# Designing a minibinder against a clostridial thioredoxin

The target is a thioredoxin from Clostridia, a member of a family of small proteins that reduce disulfide bonds through a pair of active-site cysteines.

Target sequence: MAIITVTEQNYEAIVLKAERPVLVDFWAPWCGYCRRIAPALEKVAEQREGDLVVAKINADEEPELLRKNGVELLPTLKLFRNGESKGQIVAPGTKAEIDAFIQESLGG

Starting binder, an 84-residue minibinder: QSEKEKEYEVLKSLEKDLPKMSSKEAKKAFKKNEKALENLAKKSPEAEEIAKDAIDYAEEEKDISENGIKTFAFQLKQFLKLLQ

Modelled complex:
């Protein structure tokens, strides 16, 4: 499943009103740490198709969404469930860290 | 004072000042310090990524966000701590 691009226009529908948990990647194009985890996020989106939505928000294009979510450093991943942030992880470096974050945030 | 110590001090000053800079100011600072960044790149693969991002950004026409500038400064700060 492709990672969904989120903007101010679709943020509510894609992230806040989703029926499934949403993992949101706050990123920027020139950010090296962001590029390093992009393949891992693609794999997560593929592996969890059907039970987790993966989305991304470009910090350079959506500064208000970062402000609303209290995001300072990139990449930051947040997990949303039922319209609420269930946790965040700042600058994860590996798929294992991302997988652990998802499991911890979902209680399991 | 060795040339490497001077380059370290330049980069340390850069990481401290970057969070206060606009996108345009940051691009100018990266260009001004291009040689120090290139020398930094030789220290490790992580340092190479940091330097490459700064050099690539200095050439980029589009602006970066404040979050992006702060992220770069944080990455540089973390690496410079390893050189102490």
């Amino acid at each position: 499943m492709a990672i969904i691009t989120v903007t101010e226009q679709n943020y509510e529908a894609i992230v806040l009103k989703a029926e499934r948990p949403v993992l949101v990647d706050f990123w920027a194009p020139w950010c090296g740490y962001c590029r390093r985890i992009a393949p891992a996020l693609e794999k997560v989106a593929e592996q969890r198709e059907g039970d987790l939505v993966v989305a991304k928000i470009n910090a350079d294009e959506e500064p208000e969404l970062l402000r609303k979510n209290g995001v300072e450093l990139l990449p930051t991943l947040k997990l949303f469930r039922n319209g609420e942030s269930k946790g965040q992880i700042v600058a994860p470096g590996t798929k294992a860290e991302i997988d652990a974050f998802i499991q911890e945030s979902l209680g399991g | 004072q060795s040339e490497k110590e001077k380059e370290y001090e330049v980069l340390k000053s850069l990481e401290k000042d970057l969070p206060k800079m606009s996108s345009k100011e940051a691009k100018k600072a990266f260009k001004k310090n291009e040689k120090a960044l290139e020398n930094l790149a030789k220290k490790s693969p992580e340092a190479e990524e940091i330097a490459k991002d700064a050099i690539d950004y200095a050439e980029e026409e589009k602006d970066i966000s404040e979050n992006g500038i702060k992220t770069f400064a944080f990455q540089l700060k973390q690496f410079l701590k390893l050189l102490q």

The site surrounds the target's Trp30 and Cys31. On one side, a helix presents Gly32, Tyr33, Arg35 and Arg36. On the other lie the loop around Ala59 and Asp60 and the stretch from Val71 to Leu74. The binder approaches with its third and fourth helices and the loop joining them.

All structures and outcomes here are model predictions, and experiments might show something different. Each trial alters the best design so far, called the template, and is judged against it.

## The active-site helix

The first trial is Gln75→Ile in the binder's fourth helix, where the glutamine rests against target Tyr33. The variant ranks worse and has no reliable bound pose. Isoleucine is more hydrophobic, but its branched shape may fit the ring less well than a flexible glutamine.

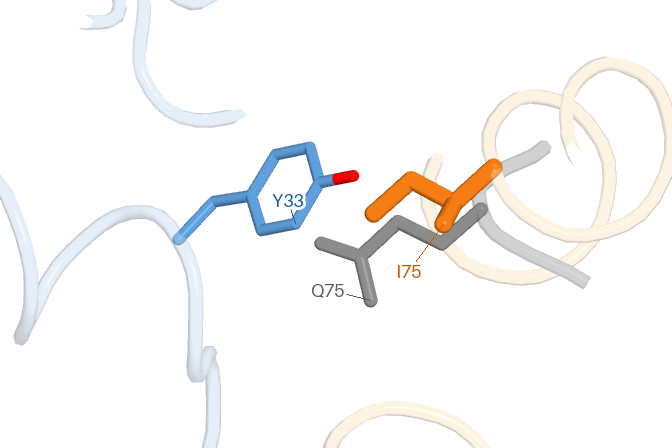
Binder Gln75→Ile beside target Tyr33, with the old side chain gray, the new one orange and target residues blue. Each close-up shows one of several predicted models, with close polar atoms joined by dashes; the text goes by what most predictions agree on, which may be fewer bonds.

Asp53→Tyr replaces a residue of the binder's third helix that hydrogen-bonds to the backbone of target Gly32 and forms a salt bridge with target Arg35. This is computed to be unfavorable, and the binder's placement becomes uncertain. A large, neutral ring probably cannot stand in for the compact carboxylate.

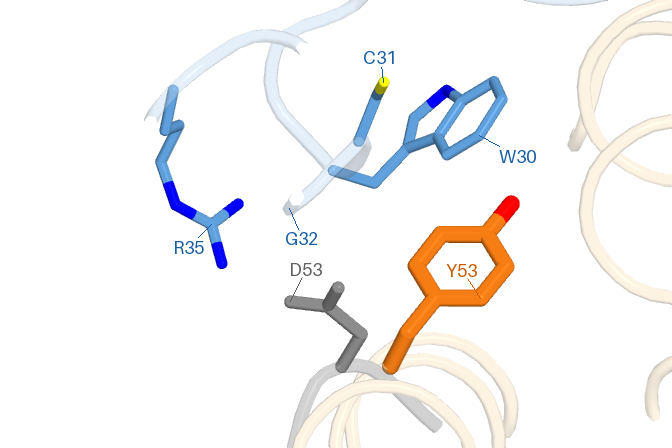
Binder Asp53→Tyr with target Trp30, Cys31, Gly32 and Arg35.

## The Val71–Leu74 stretch

Thr71 of the binder's fourth helix lies against target Leu74 and hydrogen-bonds to its backbone. With Thr71→Ser, predicted affinity rises, and the variant becomes the template. Serine keeps both interactions. Elsewhere, binder Glu46 gains a salt bridge with target Arg36, while binder Phe74 leaves target Leu73. Removing the methyl group may let the binder settle differently, though the local contacts do not explain the gain.

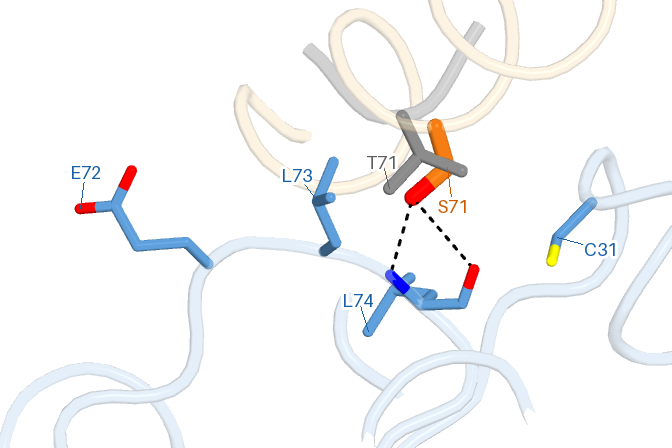
Binder Thr71→Ser with target Cys31, Glu72, Leu73 and Leu74.

Asn67→Lys alters the same binder helix, where the asparagine nestles against target Leu66 and Leu74 and hydrogen-bonds to the backbone of target Val71 and Glu72. The replacement is predicted to be strongly deleterious, leaving no dependable pose. A short amide can both donate and accept hydrogen bonds, a role that a long, donor-only lysine is unlikely to fill.

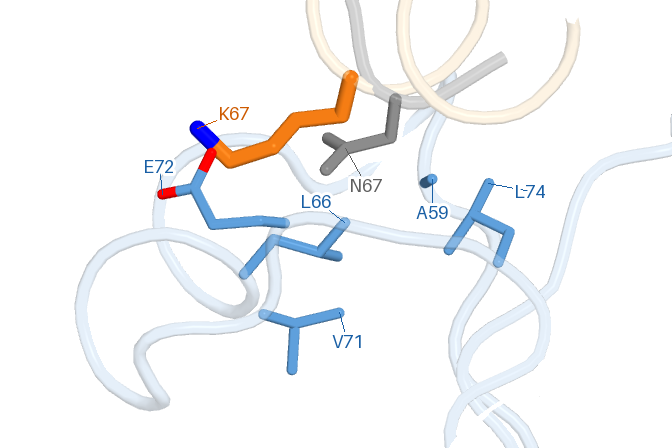
Binder Asn67→Lys with target Ala59, Leu66, Val71, Glu72 and Leu74.

Ser71→Asn exchanges the binder hydroxyl bonded to the backbone of target Leu74 for an amide. It ranks far worse, and the model cannot place the binder with confidence. Polarity alone seems insufficient here, since the larger group may not fit or reach the backbone at a suitable angle.

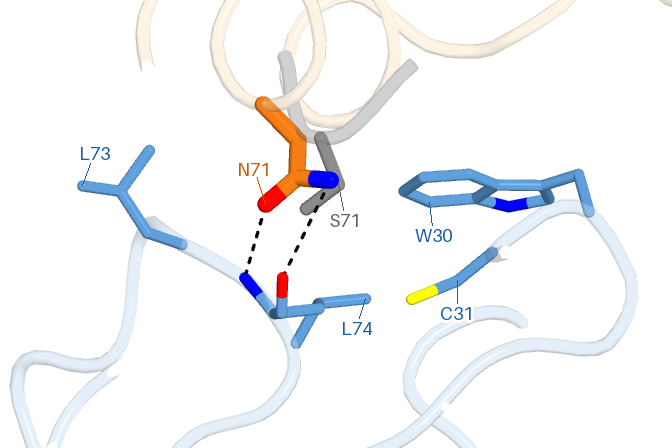
Binder Ser71→Asn with target Trp30, Cys31, Leu73 and Leu74.

## Arg35 and Arg36

Glu46, in the binder's third helix, pairs with target Arg36 in the template. On making Glu46→Gln, predicted affinity falls sharply and no convincing complex emerges. Glutamine is nearly the same shape, which points to the lost negative charge.

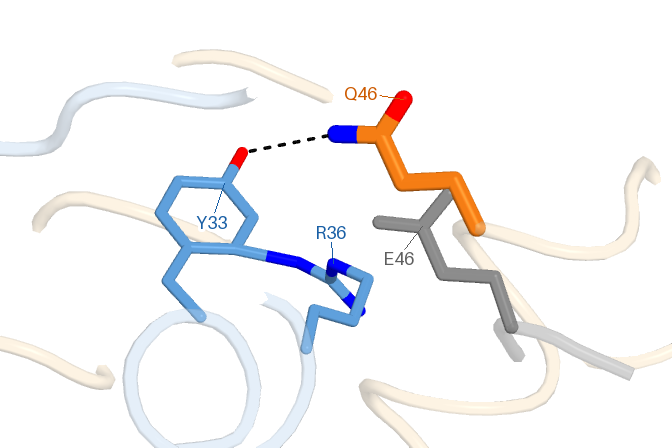
Binder Glu46→Gln with target Tyr33 and Arg36.

Glu46→Asp shortens the same binder partner of target Arg36 by one carbon. This is computed to be unfavorable. The salt bridge survives, binder Phe74 returns to target Leu73, and binder Gln75 hydrogen-bonds to the backbone of target Gly32 and Tyr33. The shorter reach may pull the binder into a poorer position, so added contacts need not mean a better design.

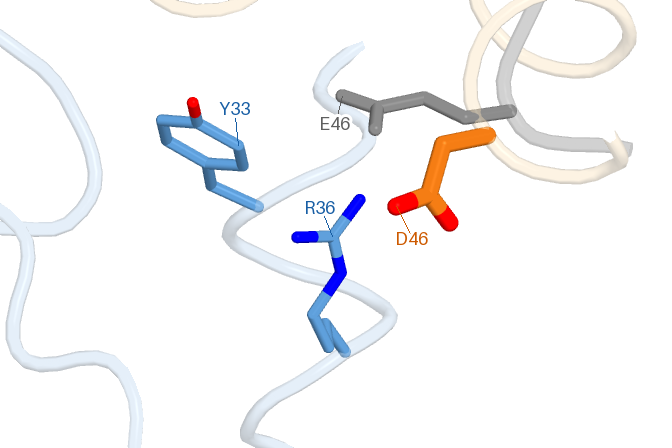
Binder Glu46→Asp with target Tyr33 and Arg36.

A turn further along, binder Glu49 lies against target Arg35 and forms salt bridges with both Arg35 and Arg36. Glu49→Val ranks far worse, with no trustworthy pose. Valine lacks both the charge and the length that these pairings presumably require.

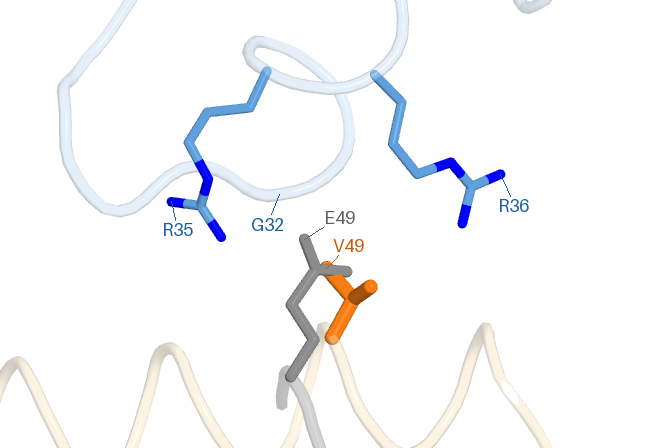
Binder Glu49→Val with target Gly32, Arg35 and Arg36.

Glu49→Gln puts an amide of similar length in place of the binder carboxylate shared by those arginines. It is predicted to be strongly deleterious, and the docking is again unresolved. Since length and polarity are retained, charge is the likeliest requirement.

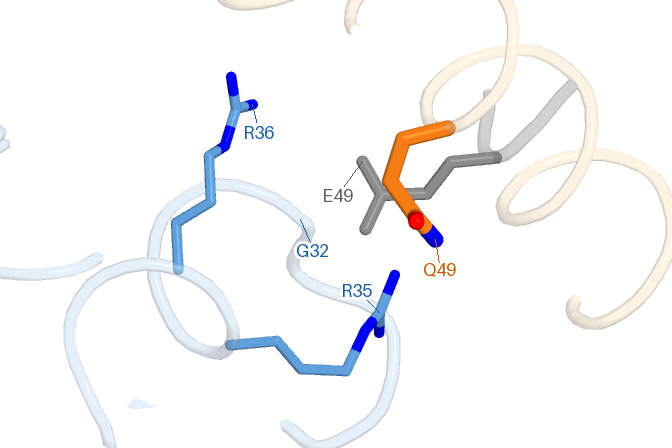
Binder Glu49→Gln with target Gly32, Arg35 and Arg36.

## Flanking salt bridges and the Asp60 loop

Lys70→Arg changes a residue in the binder's fourth helix that forms a salt bridge with target Glu72. Predicted affinity falls. The arginine only grazes target Glu72 and Leu73, although binder Asp53 now meets target Trp30, binder Phe74 meets target Leu73, and binder Gln75 bonds to the backbone of target Gly32. With the charge unchanged, the broader head group may simply fit less well.

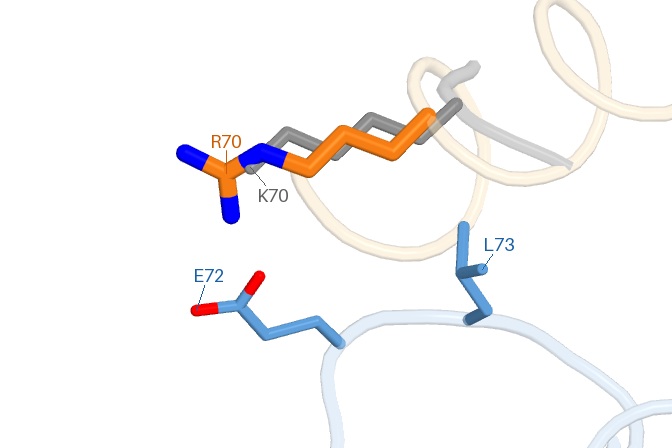
Binder Lys70→Arg with target Glu72 and Leu73.

Asp53→Leu makes a hydrophobic residue of a binder position that pairs with target Arg35. The variant ranks worse. Leucine settles against target Trp30, but its position no longer supplies a salt bridge, and binder Glu49 loses its own bridge to Arg35. As with tyrosine, a neutral side chain seems a poor trade for an acid here.

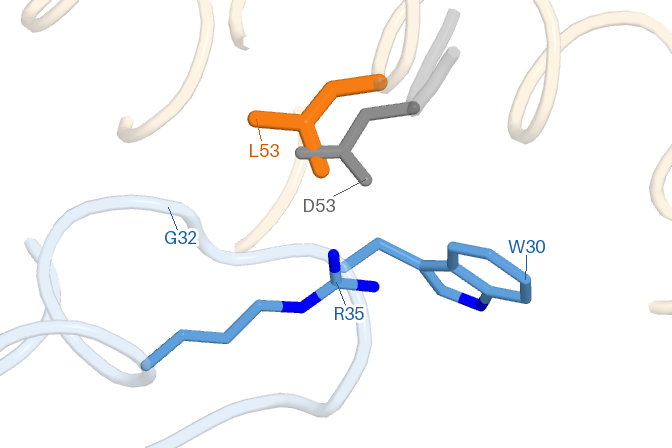
Binder Asp53→Leu with target Trp30, Gly32 and Arg35.

Gly68, in the binder's fourth helix, makes only glancing contact with target Leu74. Gly68→Ser is computed to be favorable and is carried forward. The new hydroxyl hydrogen-bonds to target Asp60, and binder Asn67 gains contact with target Ala59. Serine appears small enough to fill the gap while giving the carboxylate a donor. Binder Lys70 loses its bridge to target Glu72, suggesting that this pairing is dispensable.

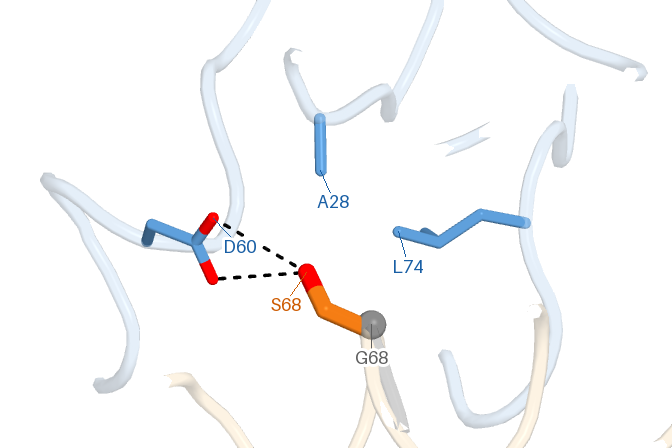
Binder Gly68→Ser with target Ala28, Asp60 and Leu74.

## Between Trp30 and Leu74

Asp56→Phe + Ser71→Ala changes a residue of the binder's third helix that rests on target Trp30, together with the serine bonded to the backbone of target Leu74. The pair ranks far worse. Phenylalanine finds no lasting contact, and alanine touches target Cys31 and Leu74 without the hydrogen bond.

Binder Phe74 gains contact with target Ala91, but binder Glu49 no longer lies against target Arg35, and binder Ser65 and Asn67 lose backbone hydrogen bonds with target Asp60 and Val71, respectively. The missing hydroxyl is a plausible cause, but the replacements cannot be judged separately.

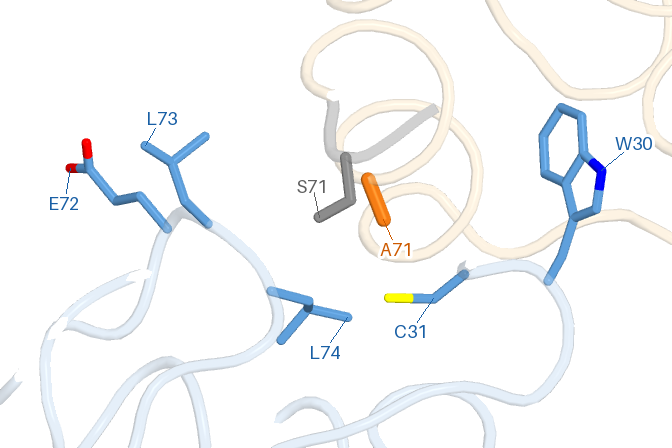
Binder Ser71→Ala with target Trp30, Cys31, Glu72, Leu73 and Leu74.

Ser68→Trp puts an indole where the binder hydrogen-bonds to target Asp60. Predicted affinity falls steeply, and the model finds no secure pose. A space that accepts glycine or serine is probably too tight for this ring.

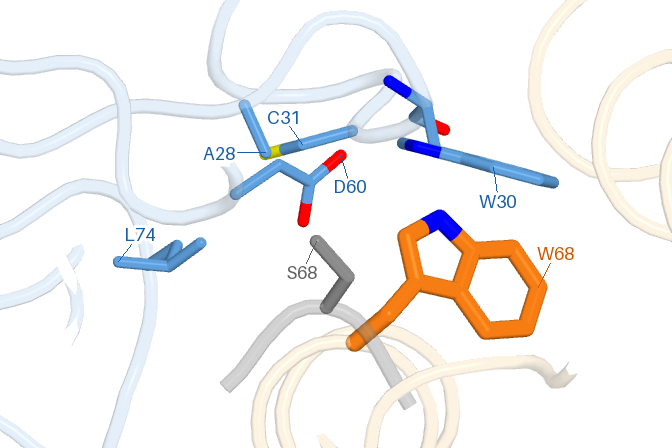
Binder Ser68→Trp with target Ala28, Trp30, Cys31, Asp60 and Leu74.

Ser71→Trp brings the same ring to the binder position that touches target Leu74 and bonds to its backbone. This is computed to be highly unfavorable, with the complex left ill defined. Crowding and loss of the hydroxyl are both likely contributors.

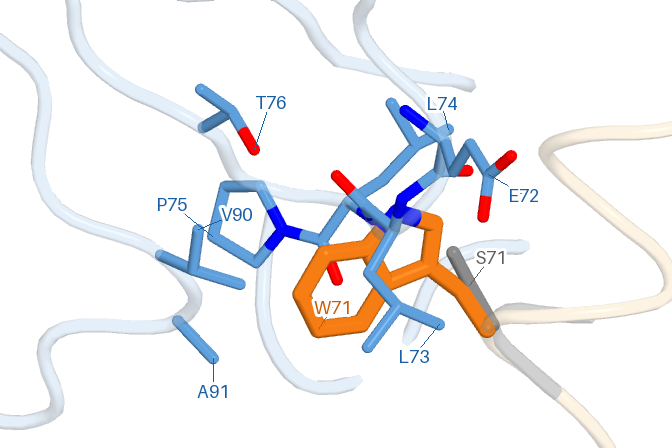
Binder Ser71→Trp, laid onto the template's pose, with target Glu72, Leu73, Leu74, Pro75, Thr76, Val90 and Ala91.

Asp56→Asn neutralizes the binder side chain lying against target Trp30. The replacement is predicted to be beneficial, and this variant is the new template. Asparagine keeps the contact, while binder Glu60 leaves target Trp30 and binder Asn67 leaves target Ala59. No new bond accounts for the gain, but a neutral amide may cost less to shield from water beside an aromatic ring.

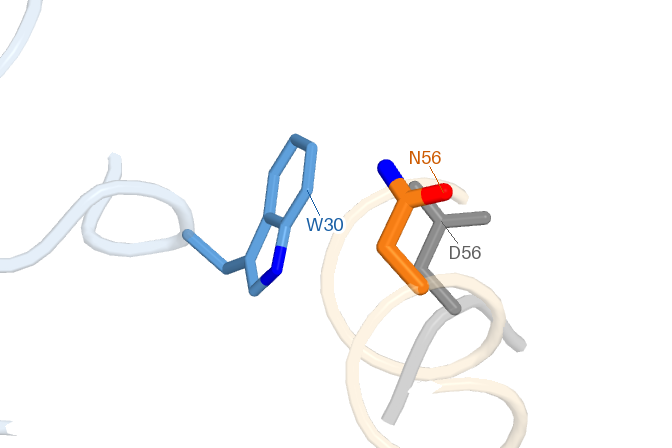
Binder Asp56→Asn beside target Trp30.

## The binder's first helix and the central interface

Ser13→Gly falls in the binder's first helix, at a position with no sustained target contact. It ranks worse. Glycine makes no lasting contact either, while binder Glu60 returns to target Trp30 and binder Tyr57 loses a hydrogen bond to that residue's backbone. Any effect is presumably indirect, perhaps through greater flexibility of the helix.

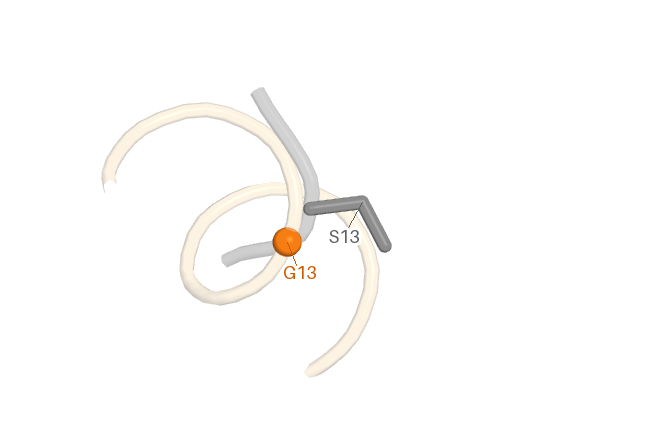
Binder Ser13→Gly, with no target residue close enough to be drawn.

Ile64→Val + Ser68→Asp trims a binder loop residue that just brushes target Asp60 and replaces the serine hydrogen-bonded to it. The combination is predicted to be strongly deleterious and yields no credible pose. Repulsion between the new aspartate and target Asp60 is a reasonable suspect, though the valine's share is unknown.

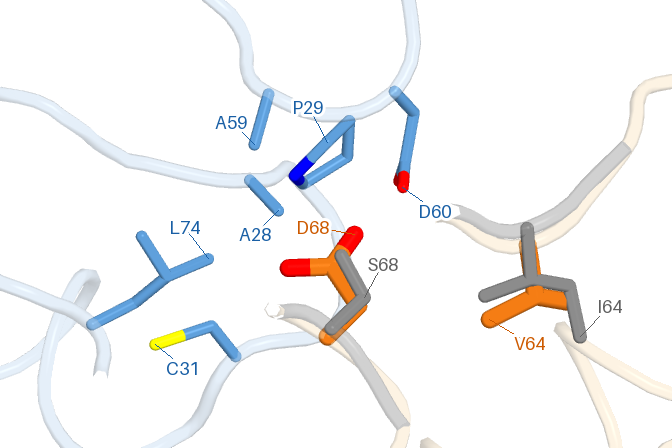
Binder Ile64→Val + Ser68→Asp, laid onto the template's pose, with target Ala28, Pro29, Cys31, Ala59, Asp60 and Leu74.

Ser13→Gly + Ser71→Thr combines the remote binder position with the one that touches target Leu74 and bonds to its backbone. Predicted affinity rises, and both replacements are kept. Threonine preserves both interactions and glycine stays clear of the target, while binder Glu46 loses its packing and salt bridge with target Arg36.

Because Ser13→Gly alone ranks worse on this template, threonine appears to be what helps in the Gly13 background. That reverses the earlier preference for serine, and the contacts do not reveal why. The better of the two seems to depend on the rest of the binder.

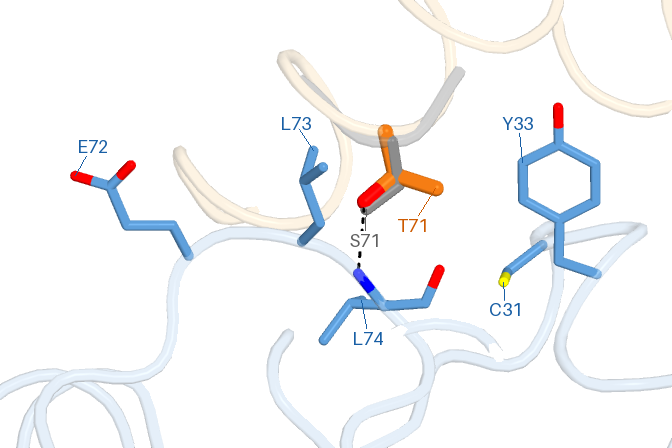
Binder Ser71→Thr with target Cys31, Tyr33, Glu72, Leu73 and Leu74.

## The interface as a whole

The best design overall is this last template: QSEKEKEYEVLKGLEKDLPKMSSKEAKKAFKKNEKALENLAKKSPEAEEIAKDAINYAEEEKDISENSIKTFAFQLKQFLKLLQ

It ranks far better than the start and has a confidently predicted interface. Its net replacements are Ser13→Gly + Asp56→Asn + Gly68→Ser, with binder position 71 back at threonine.

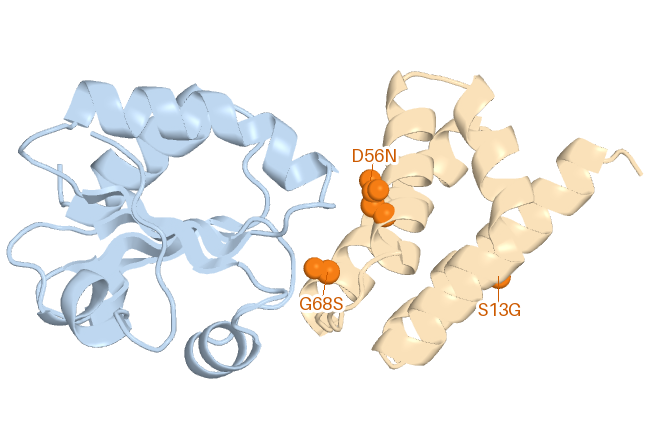
The whole final complex, with the target pale blue, the binder pale orange and side chains that differ from the start as orange spheres.

The predictions favor small polar side chains at the center of this site. Binder Asn67 bonds to the backbone of target Val71 and Glu72, while serine or threonine at binder position 71 bonds to that of target Leu74. Binder Ser65 and Ser68 engage target Asp60, and binder Lys62 pairs with neighboring target Glu61.

Around this core, binder Asp53, Asn56 and Tyr57 lie against target Trp30, binder Glu60 hydrogen-bonds to it, and binder Phe74 and Gln75 cover target Tyr33. The predictions prefer asparagine to aspartate at binder position 56, but favor acids facing the target's arginines. These are binder Asp53, which pairs with target Arg35, and binder Glu46 and Glu49, which tolerate none of the replacements tried even though neither is among the final design's interface contacts.

The predictions argue against neutralizing those acids, putting lysine at binder position 67, arginine at 70 or isoleucine at 75, and adding bulk at 68 or 71. An acid at binder position 68 is also suspect, although it is tried only in combination. Above all, they favor a compact hydrogen-bonding group that suits its target partner over a larger hydrophobic one.